# Reading a minibinder interface: DUF7253 domain-containing protein

The target is a DUF7253 domain-containing protein.

Target sequence: MAKFWGKFGFVETAETVPGVWTDVETERDYTGDLLRNSARWEAEDKTNGDIVVNNHISVVMDDWISDPEHLSALRWVKFGNAHTKWAVTSVTMDWPRVTINLGGEYKR

Starting minibinder: SDLERDIRILEQLKERLVELYREIIERFKRLPAARAEGDEEEAEELEAEIEQLQSDYNSLQKMYFKMRLKVSRQLQ

A model of the two together, with the target as the first chain:
């Protein structure tokens, strides 16, 4: 089982001044385990031929993601110092850990 | 406006995700005690409830991600 280190990206929408909304992005560092087994590869292969990275990342919940509002805002993962944002497709809770399932490249 | 309505929908979906998260975590916290007491029926019930709640969370999360994309497009 490989080790993960990288960044989780969180997005929420905020009213910065009355009537003006913006997306606010926050990135935080995480370490954990990289899991490479997923039935999702087979489903994505059948639908449109695009190849997606179907990695699962397991981390211990820190104080930040133990807040359910923060966890709901989780949108991408970056590996190490890479700049590529990989989209979060789902989250599986196995308290006190969480498993983050990835898909294709995150698009805004 | 349509944007403000869509943001309210997004907040409602988030509130429901928060509720589901708490229900899942609450049940995970009860599991060790049930197992330590040898109450296998309670442990199996908790596990089944967690599985259903996780499924509900995943379905709602998909709706939330779609709505967030819709809102983000309106902000561009």
């Amino acid at each position: 089982m490989a080790k993960f280190w990288g960044k989780f990206g969180f997005v929420e929408t905020a009213e910065t001044v009355p009537g003006v909304w913006t997306d606010v992005e926050t990135e935080r560092d995480y370490t954990g385990d990289l899991l490479r087994n997923s039935a999702r590869w087979e489903a994505e292969d059948k639908t449109n031929g695009d190849i997606v990275v179907n990695n699962h990342i397991s981390v211990v919940m820190d104080d930040w993601i133990s807040d359910p509002e923060h966890l709901s805002a989780l949108r991408w993962v970056k590996f190490g110092n890479a700049h590529t944002k990989w989209a979060v497709t789902s989250v599986t809770m196995d308290w006190p850990r969480v498993t983050i399932n990835l898909g294709g490249e995150y698009k805004r | 406006s349509d944007l403000e309505r869509d943001i309210r929908i997004l907040e409602q979906l988030k509130e429901r995700l928060v509720e589901l998260y708490r229900e899942i975590i609450e049940r995970f916290k009860r599991l060790p005690a049930a197992r330590a007491e040898g109450d296998e029926e309670e442990a199996e019930e908790l596990e089944a409830e967690i599985e259903q709640l996780q499924s509900d969370y995943n379905s709602l999360q998909k709706m939330y991600f779609k709505m967030r994309l819709k809102v983000s497009r309106q902000l561009q």

All structures and outcomes here come from computed predictions of the interface, not from measurements.

## Side chains around target M93 and W95

Round 1 makes the substitution Y57→W in the binder's second helix. Swapped into the starting design, which is the current lead, it is predicted to impair binding severely. The tyrosine rests against target M93, and the tryptophan reaches target L71 and V91 as well. Touching more residues does not guarantee a better fit. The larger ring may be awkward to accommodate, although the contacts alone do not explain the loss. Y57 stays.

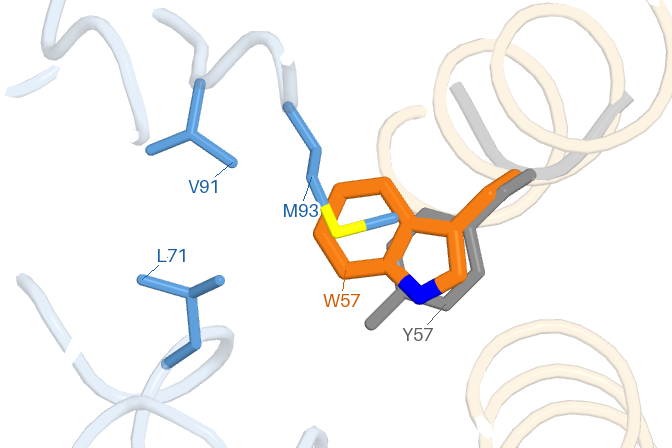
Y57→W beside target L71, V91 and M93, with the old binder laid onto the new pose, the old side chain in gray, the new one in orange and target residues in blue. These views use one predicted model apiece and draw its polar contacts as dashes; the description keeps to bonds found in a majority of the models.

Round 2 tries Y21→L in the binder's first helix. Should it be adopted, the target is expected to be held far more weakly. Y21 lies against target M61, S66 and M93, whereas leucine meets P68, L71 and S72. Binder Y57 also loses its contact with target M93. New interactions, including a salt bridge from binder K14 to target E12, do not compensate. Leucine probably cannot fill the space that the aromatic ring occupies, and Y21 is kept.

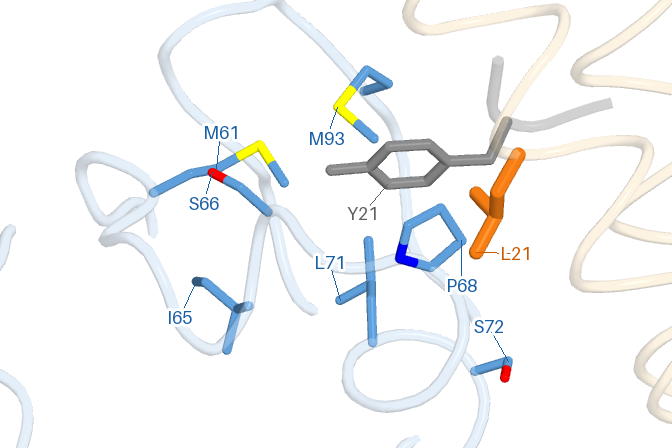
Y21→L among target M61, I65, S66, P68, L71, S72 and M93.

Round 3 tests I25→L, one turn further along. As a result, a great deal of predicted affinity is lost. Isoleucine sits against target W95, but the leucine variant cannot be placed on the target with any confidence. That leaves no reliable new contacts to explain why so modest a chemical change costs so much. The substitution is dropped.

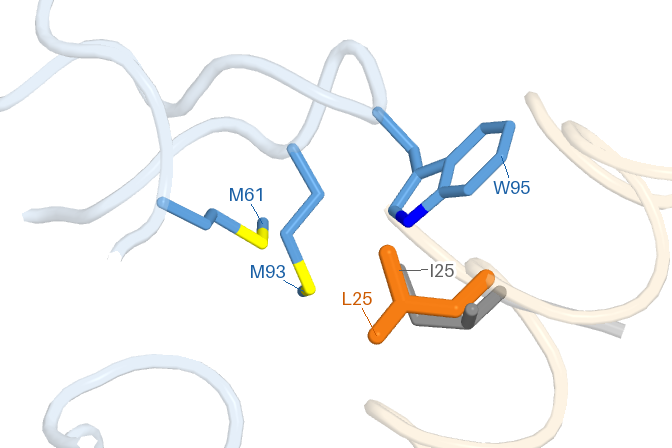
I25→L, with the variant laid onto the earlier design's pose near target M61, M93 and W95.

## The binder's N-terminal end

Round 4 introduces I7→F near the start of the first helix. Its effect on predicted binding is strongly negative. I7 has no consistent partner on the target, while phenylalanine reaches target T13 and W21. Elsewhere, binder R68 ends up close to target R75. Repulsion between these positive charges could outweigh the added packing, a reminder to look beyond the substituted residue. I7 remains.

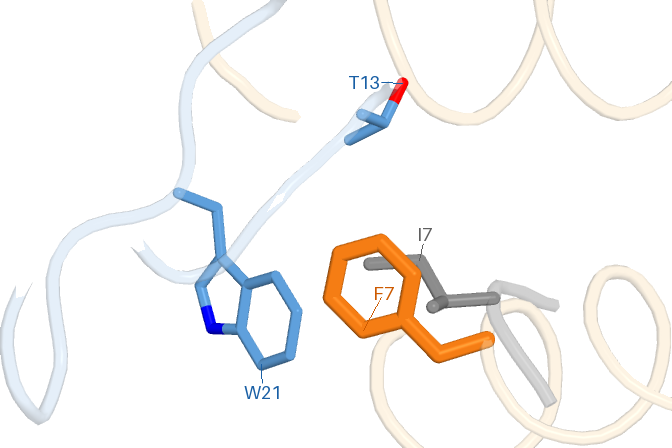
I7→F next to target T13 and W21.

Round 5 swaps L3→R into the current lead, and modelled binding is essentially unaltered. Neither leucine nor arginine makes lasting contact with the target from here. That is probably why even a switch from hydrophobic to charged matters so little. The starting design is still the lead.

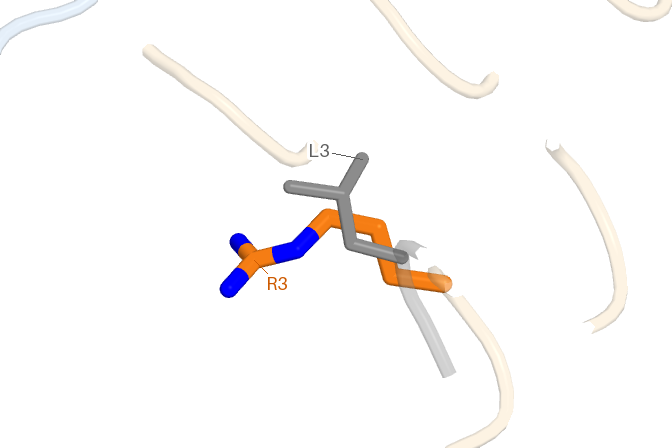
L3→R, with the old binder overlaid on the new pose and no target residue near enough to draw.

## Along the target from V91 to W95

Round 6 makes Q61→F in the middle of the binder's second helix. With this substitution, the target is predicted to be held more tightly. Glutamine touches target V91, and phenylalanine keeps that contact while extending to L71 and S72. The ring thus spans a strand and a helix of the target, and its nonpolar surface plausibly suits the valine and leucine better than a polar amide does. This variant becomes the current lead.

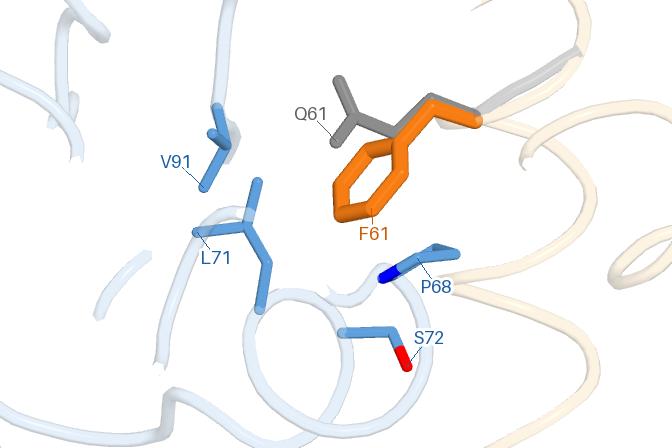
Q61→F with target P68, L71, S72 and V91, the old binder superimposed on the new pose.

Round 7 applies F28→L to the first helix of the new lead. As a result, computed affinity is lost. Both side chains touch target W95, but two hydrogen bonds disappear: binder Y21 to target W95, and binder Q54 to target D94. A new contact between binder N58 and target M93 does not make up the difference. The larger aromatic ring may help hold this region in a geometry that supports those bonds. F28 is retained.

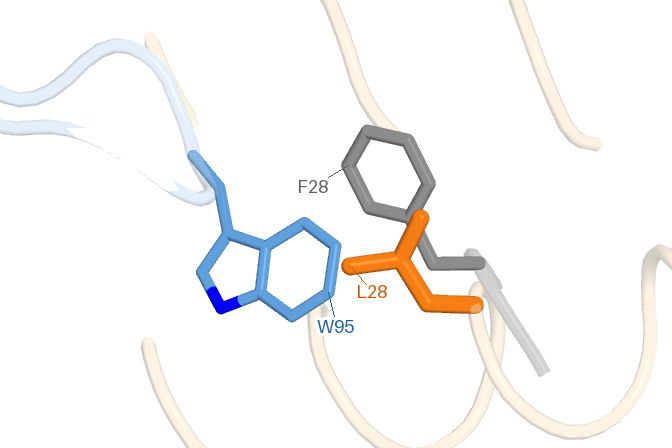
F28→L against target W95.

Round 8 returns to the second helix with Y57→N. The predicted effect on binding is strongly negative. Asparagine gives up the packing against target M93 and forms a hydrogen bond to the backbone of target V91, with the binder in a different pose. Both a larger ring and a small polar group have now fared badly here, which suggests that tyrosine's particular size and shape matter. The lead keeps Y57.

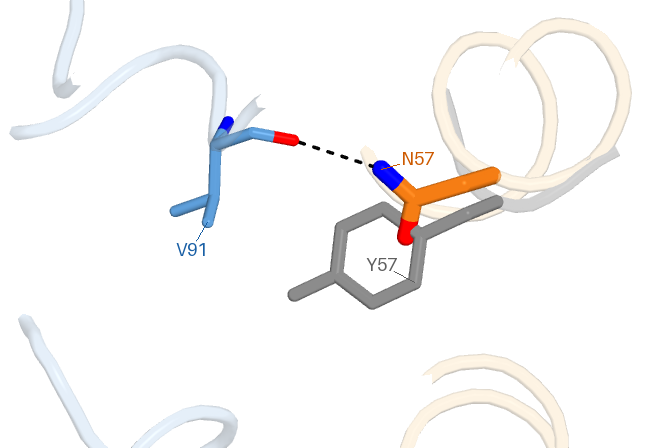
Y57→N near target V91, with the old binder laid onto the new pose.

## The contact face of the first helix

Round 9 places K14→R in the current lead, where it does not appreciably alter predicted binding. Lysine lies against target E69 and forms a salt bridge with it. Arginine pairs with both D67 and E69 of the target, and binder I24 comes into contact with target W95. Either positive residue seems adequate for this acidic patch, perhaps because charge pairs must compete with water. K14 stays.

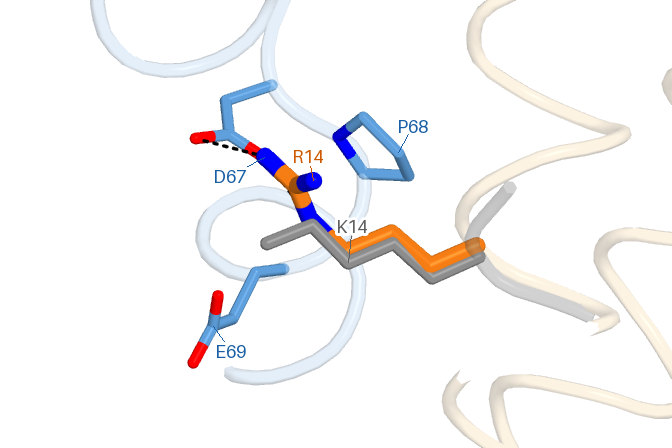
K14→R beside target D67, P68 and E69.

Round 10 tries V18→I. Should it be adopted, the target is expected to be held about equally tightly. Both branched hydrophobic side chains rest on target P68, and binder I24 again picks up target W95. Valine apparently covers the proline well enough that an extra carbon adds little. The lead is unchanged.

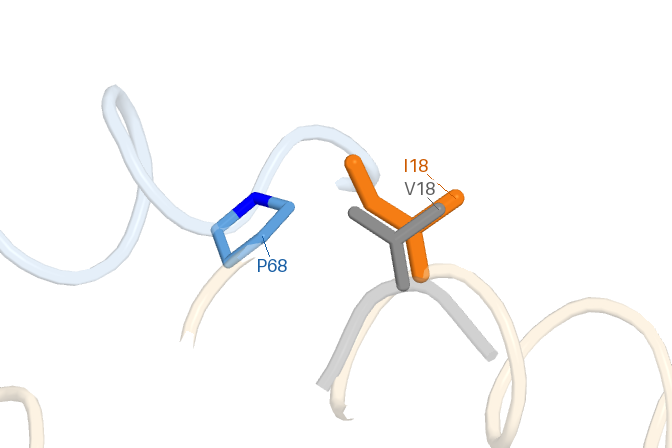
V18→I against target P68.

Round 11 shortens a side chain with I25→V. Predicted affinity is neither clearly gained nor lost. Valine preserves isoleucine's contact with target W95, and the neighboring binder residue I24 joins in. With binder F28 also against that tryptophan, the surrounding nonpolar surface may make one carbon dispensable. I25 is kept.

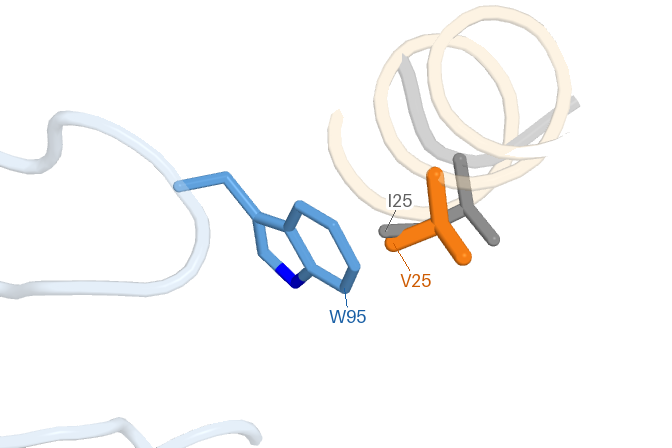
I25→V alongside target W95.

## The second helix and the target strand at V88 to V91

Round 12 makes F65→R. Its effect on predicted binding is positive. In the current lead, F65 leans on target S72. Arginine maintains that contact and adds hydrogen bonds to the backbone of target V88 and T89. Binder I24 and N58 also gain contacts with target W95 and M93, respectively.

Arginine combines a long stem that can pack with a tip that donates hydrogen bonds, a good match for backbone carbonyls along a strand. This probably accounts for the improvement, and it needs no acidic partner. The new lead carries both F61 and R65.

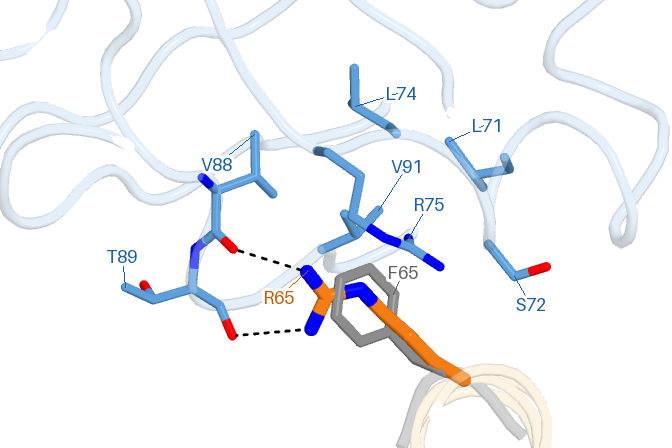
F65→R among target L71, S72, L74, R75, V88, T89 and V91.

Round 13 tests F61→Q, restoring the original glutamine with R65 now present. Swapped into the current lead, it sharply impairs modelled binding. Glutamine still touches target V91 and even forms a hydrogen bond to its backbone, but it lets go of L71 and S72. The binder shifts, losing its K14 salt bridge to target E69, its L17 contact with target P68 and its Y21 hydrogen bond to target W95. New contacts from binder I7 and V18 do not offset this.

Phenylalanine is therefore favored over glutamine both with and without R65, possibly because it helps seat the whole binder. F61 stays.

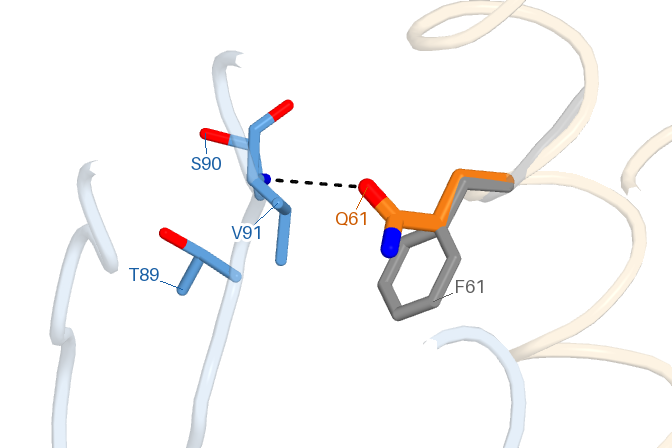
F61→Q near target T89, S90 and V91, with the old binder overlaid on the new pose.

## The two ends of the binder

Round 14 makes D2→E at the N-terminal end. With it in place, the target is predicted to be held about as tightly as before. Neither acidic residue engages the target consistently, and the charge is the same, so the interface has little reason to respond. The substitution is not carried forward.

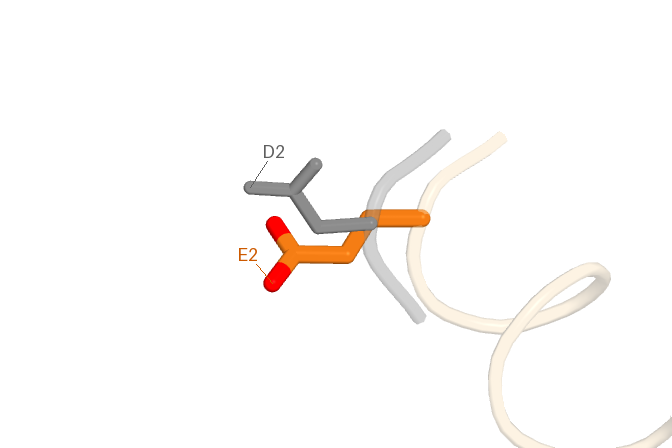
D2→E, with no target residue close enough to be shown.

Round 15 changes the binder's C-terminal residue with Q76→N. As a result, computed affinity is neither noticeably gained nor lost. Glutamine forms hydrogen bonds with target T13 and D23 and lies against T13 and W21. The shorter asparagine keeps only the bond to D23. Chain ends are often mobile, which may be why the missing contacts seem to be worth little. Q76 remains.

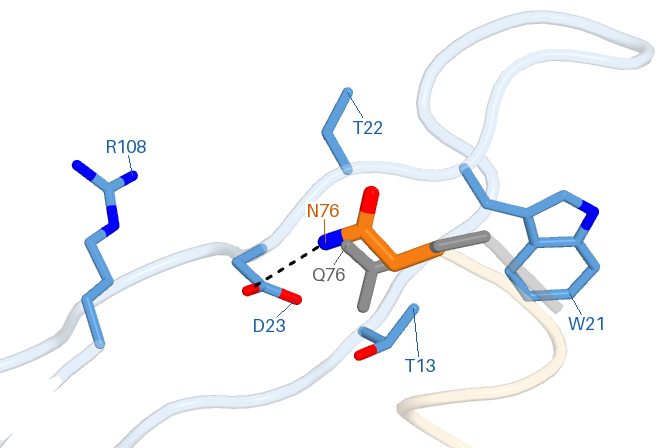
Q76→N with target T13, W21, T22, D23 and R108.

## The target's W95 loop and its helix at E69 and S72

Round 16 tries I25→L again, this time in the lead containing F61 and R65. The effect on predicted binding is neutral. Leucine takes over isoleucine's contact with target W95, although binder I24 loses its own.

The same substitution is very costly in round 3, so leucine cannot simply be unsuited to this site. One reading is that the improved second helix now holds the binder in place well enough to absorb a small change elsewhere. The lead keeps I25.

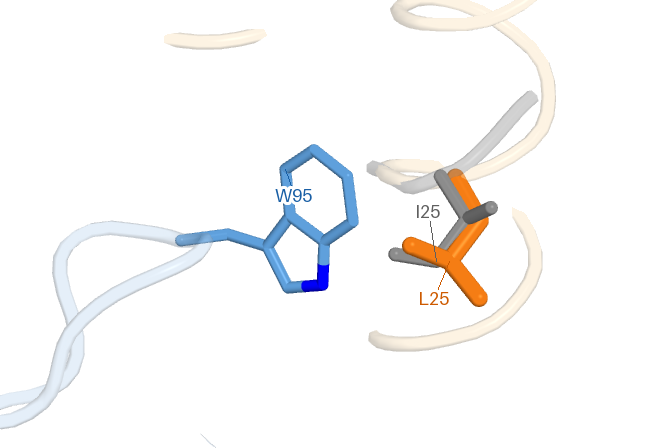
I25→L next to target W95.

Round 17 swaps R68→Q into the second helix of the current lead, leaving predicted binding about the same. Arginine forms hydrogen bonds to target S72 and the backbone of E69. Glutamine instead touches target V11 and forms a hydrogen bond to R75. The pose shifts, bringing binder I7 and L10 onto target W21 and T13, while binder Y21 loses its contact with target M61 and its hydrogen bond to W95. The gains and losses appear to balance, and R68 is retained.

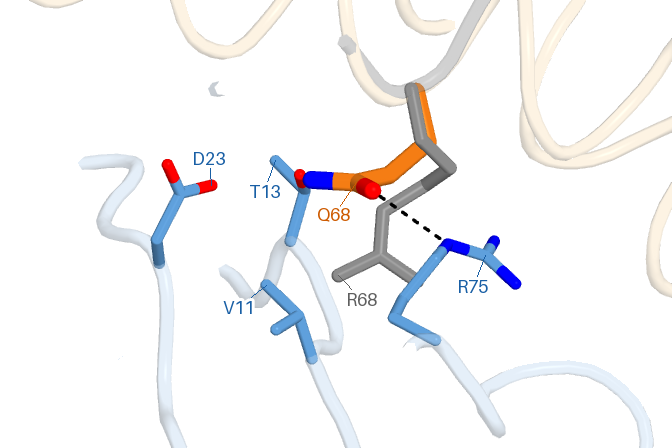
R68→Q near target V11, T13, D23 and R75, with the old binder laid onto the new pose.

## The whole interface

The best design is the lead from round 12, which carries Q61→F and F65→R. It is predicted to bind far better than the starting design, and its interface is modelled with confidence.

Final minibinder: SDLERDIRILEQLKERLVELYREIIERFKRLPAARAEGDEEEAEELEAEIEQLQSDYNSLFKMYRKMRLKVSRQLQ

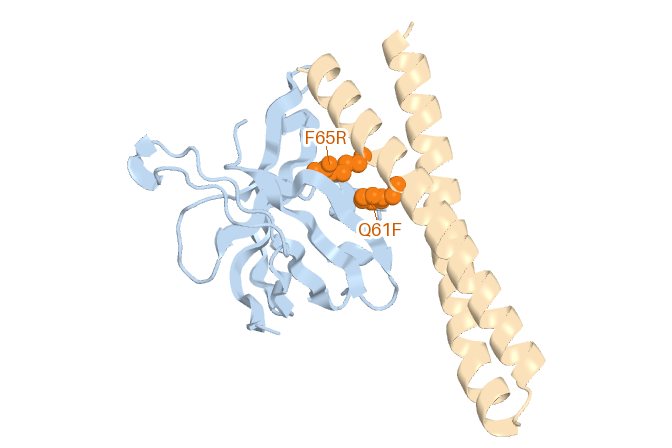
The final complex, with the target in pale blue, the binder in pale orange and the side chains changed by Q61→F and F65→R as orange spheres.

On the binder's second helix, the predictions favor phenylalanine at position 61 to span target L71, S72 and V91, arginine at 65 to reach the backbone of target V88 and T89, and tyrosine at 57 against target M93. On the first helix, they favor aromatic rings over leucine at two sites: Y21 against target M61, S66 and W95, and F28 against W95.

Other binder positions allow more freedom. Position 14 accepts lysine or arginine opposite target E69, and 18 accepts valine or isoleucine on target P68. Position 25 accepts valine or leucine in the improved leads where each is tried, though isoleucine is the safer choice given round 3. The substitutions tried at 2, 3, 68 and 76 make little difference.

The predictions argue against tryptophan or asparagine at binder position 57, leucine at 21 or 28, glutamine at 61 and phenylalanine at 7. Each of these makes some new contact or hydrogen bond and still fares worse. What the predictions favor is a set of well-fitted aromatic rings across the target's nonpolar surface, with a long hydrogen-bond donor reaching the strand beside them.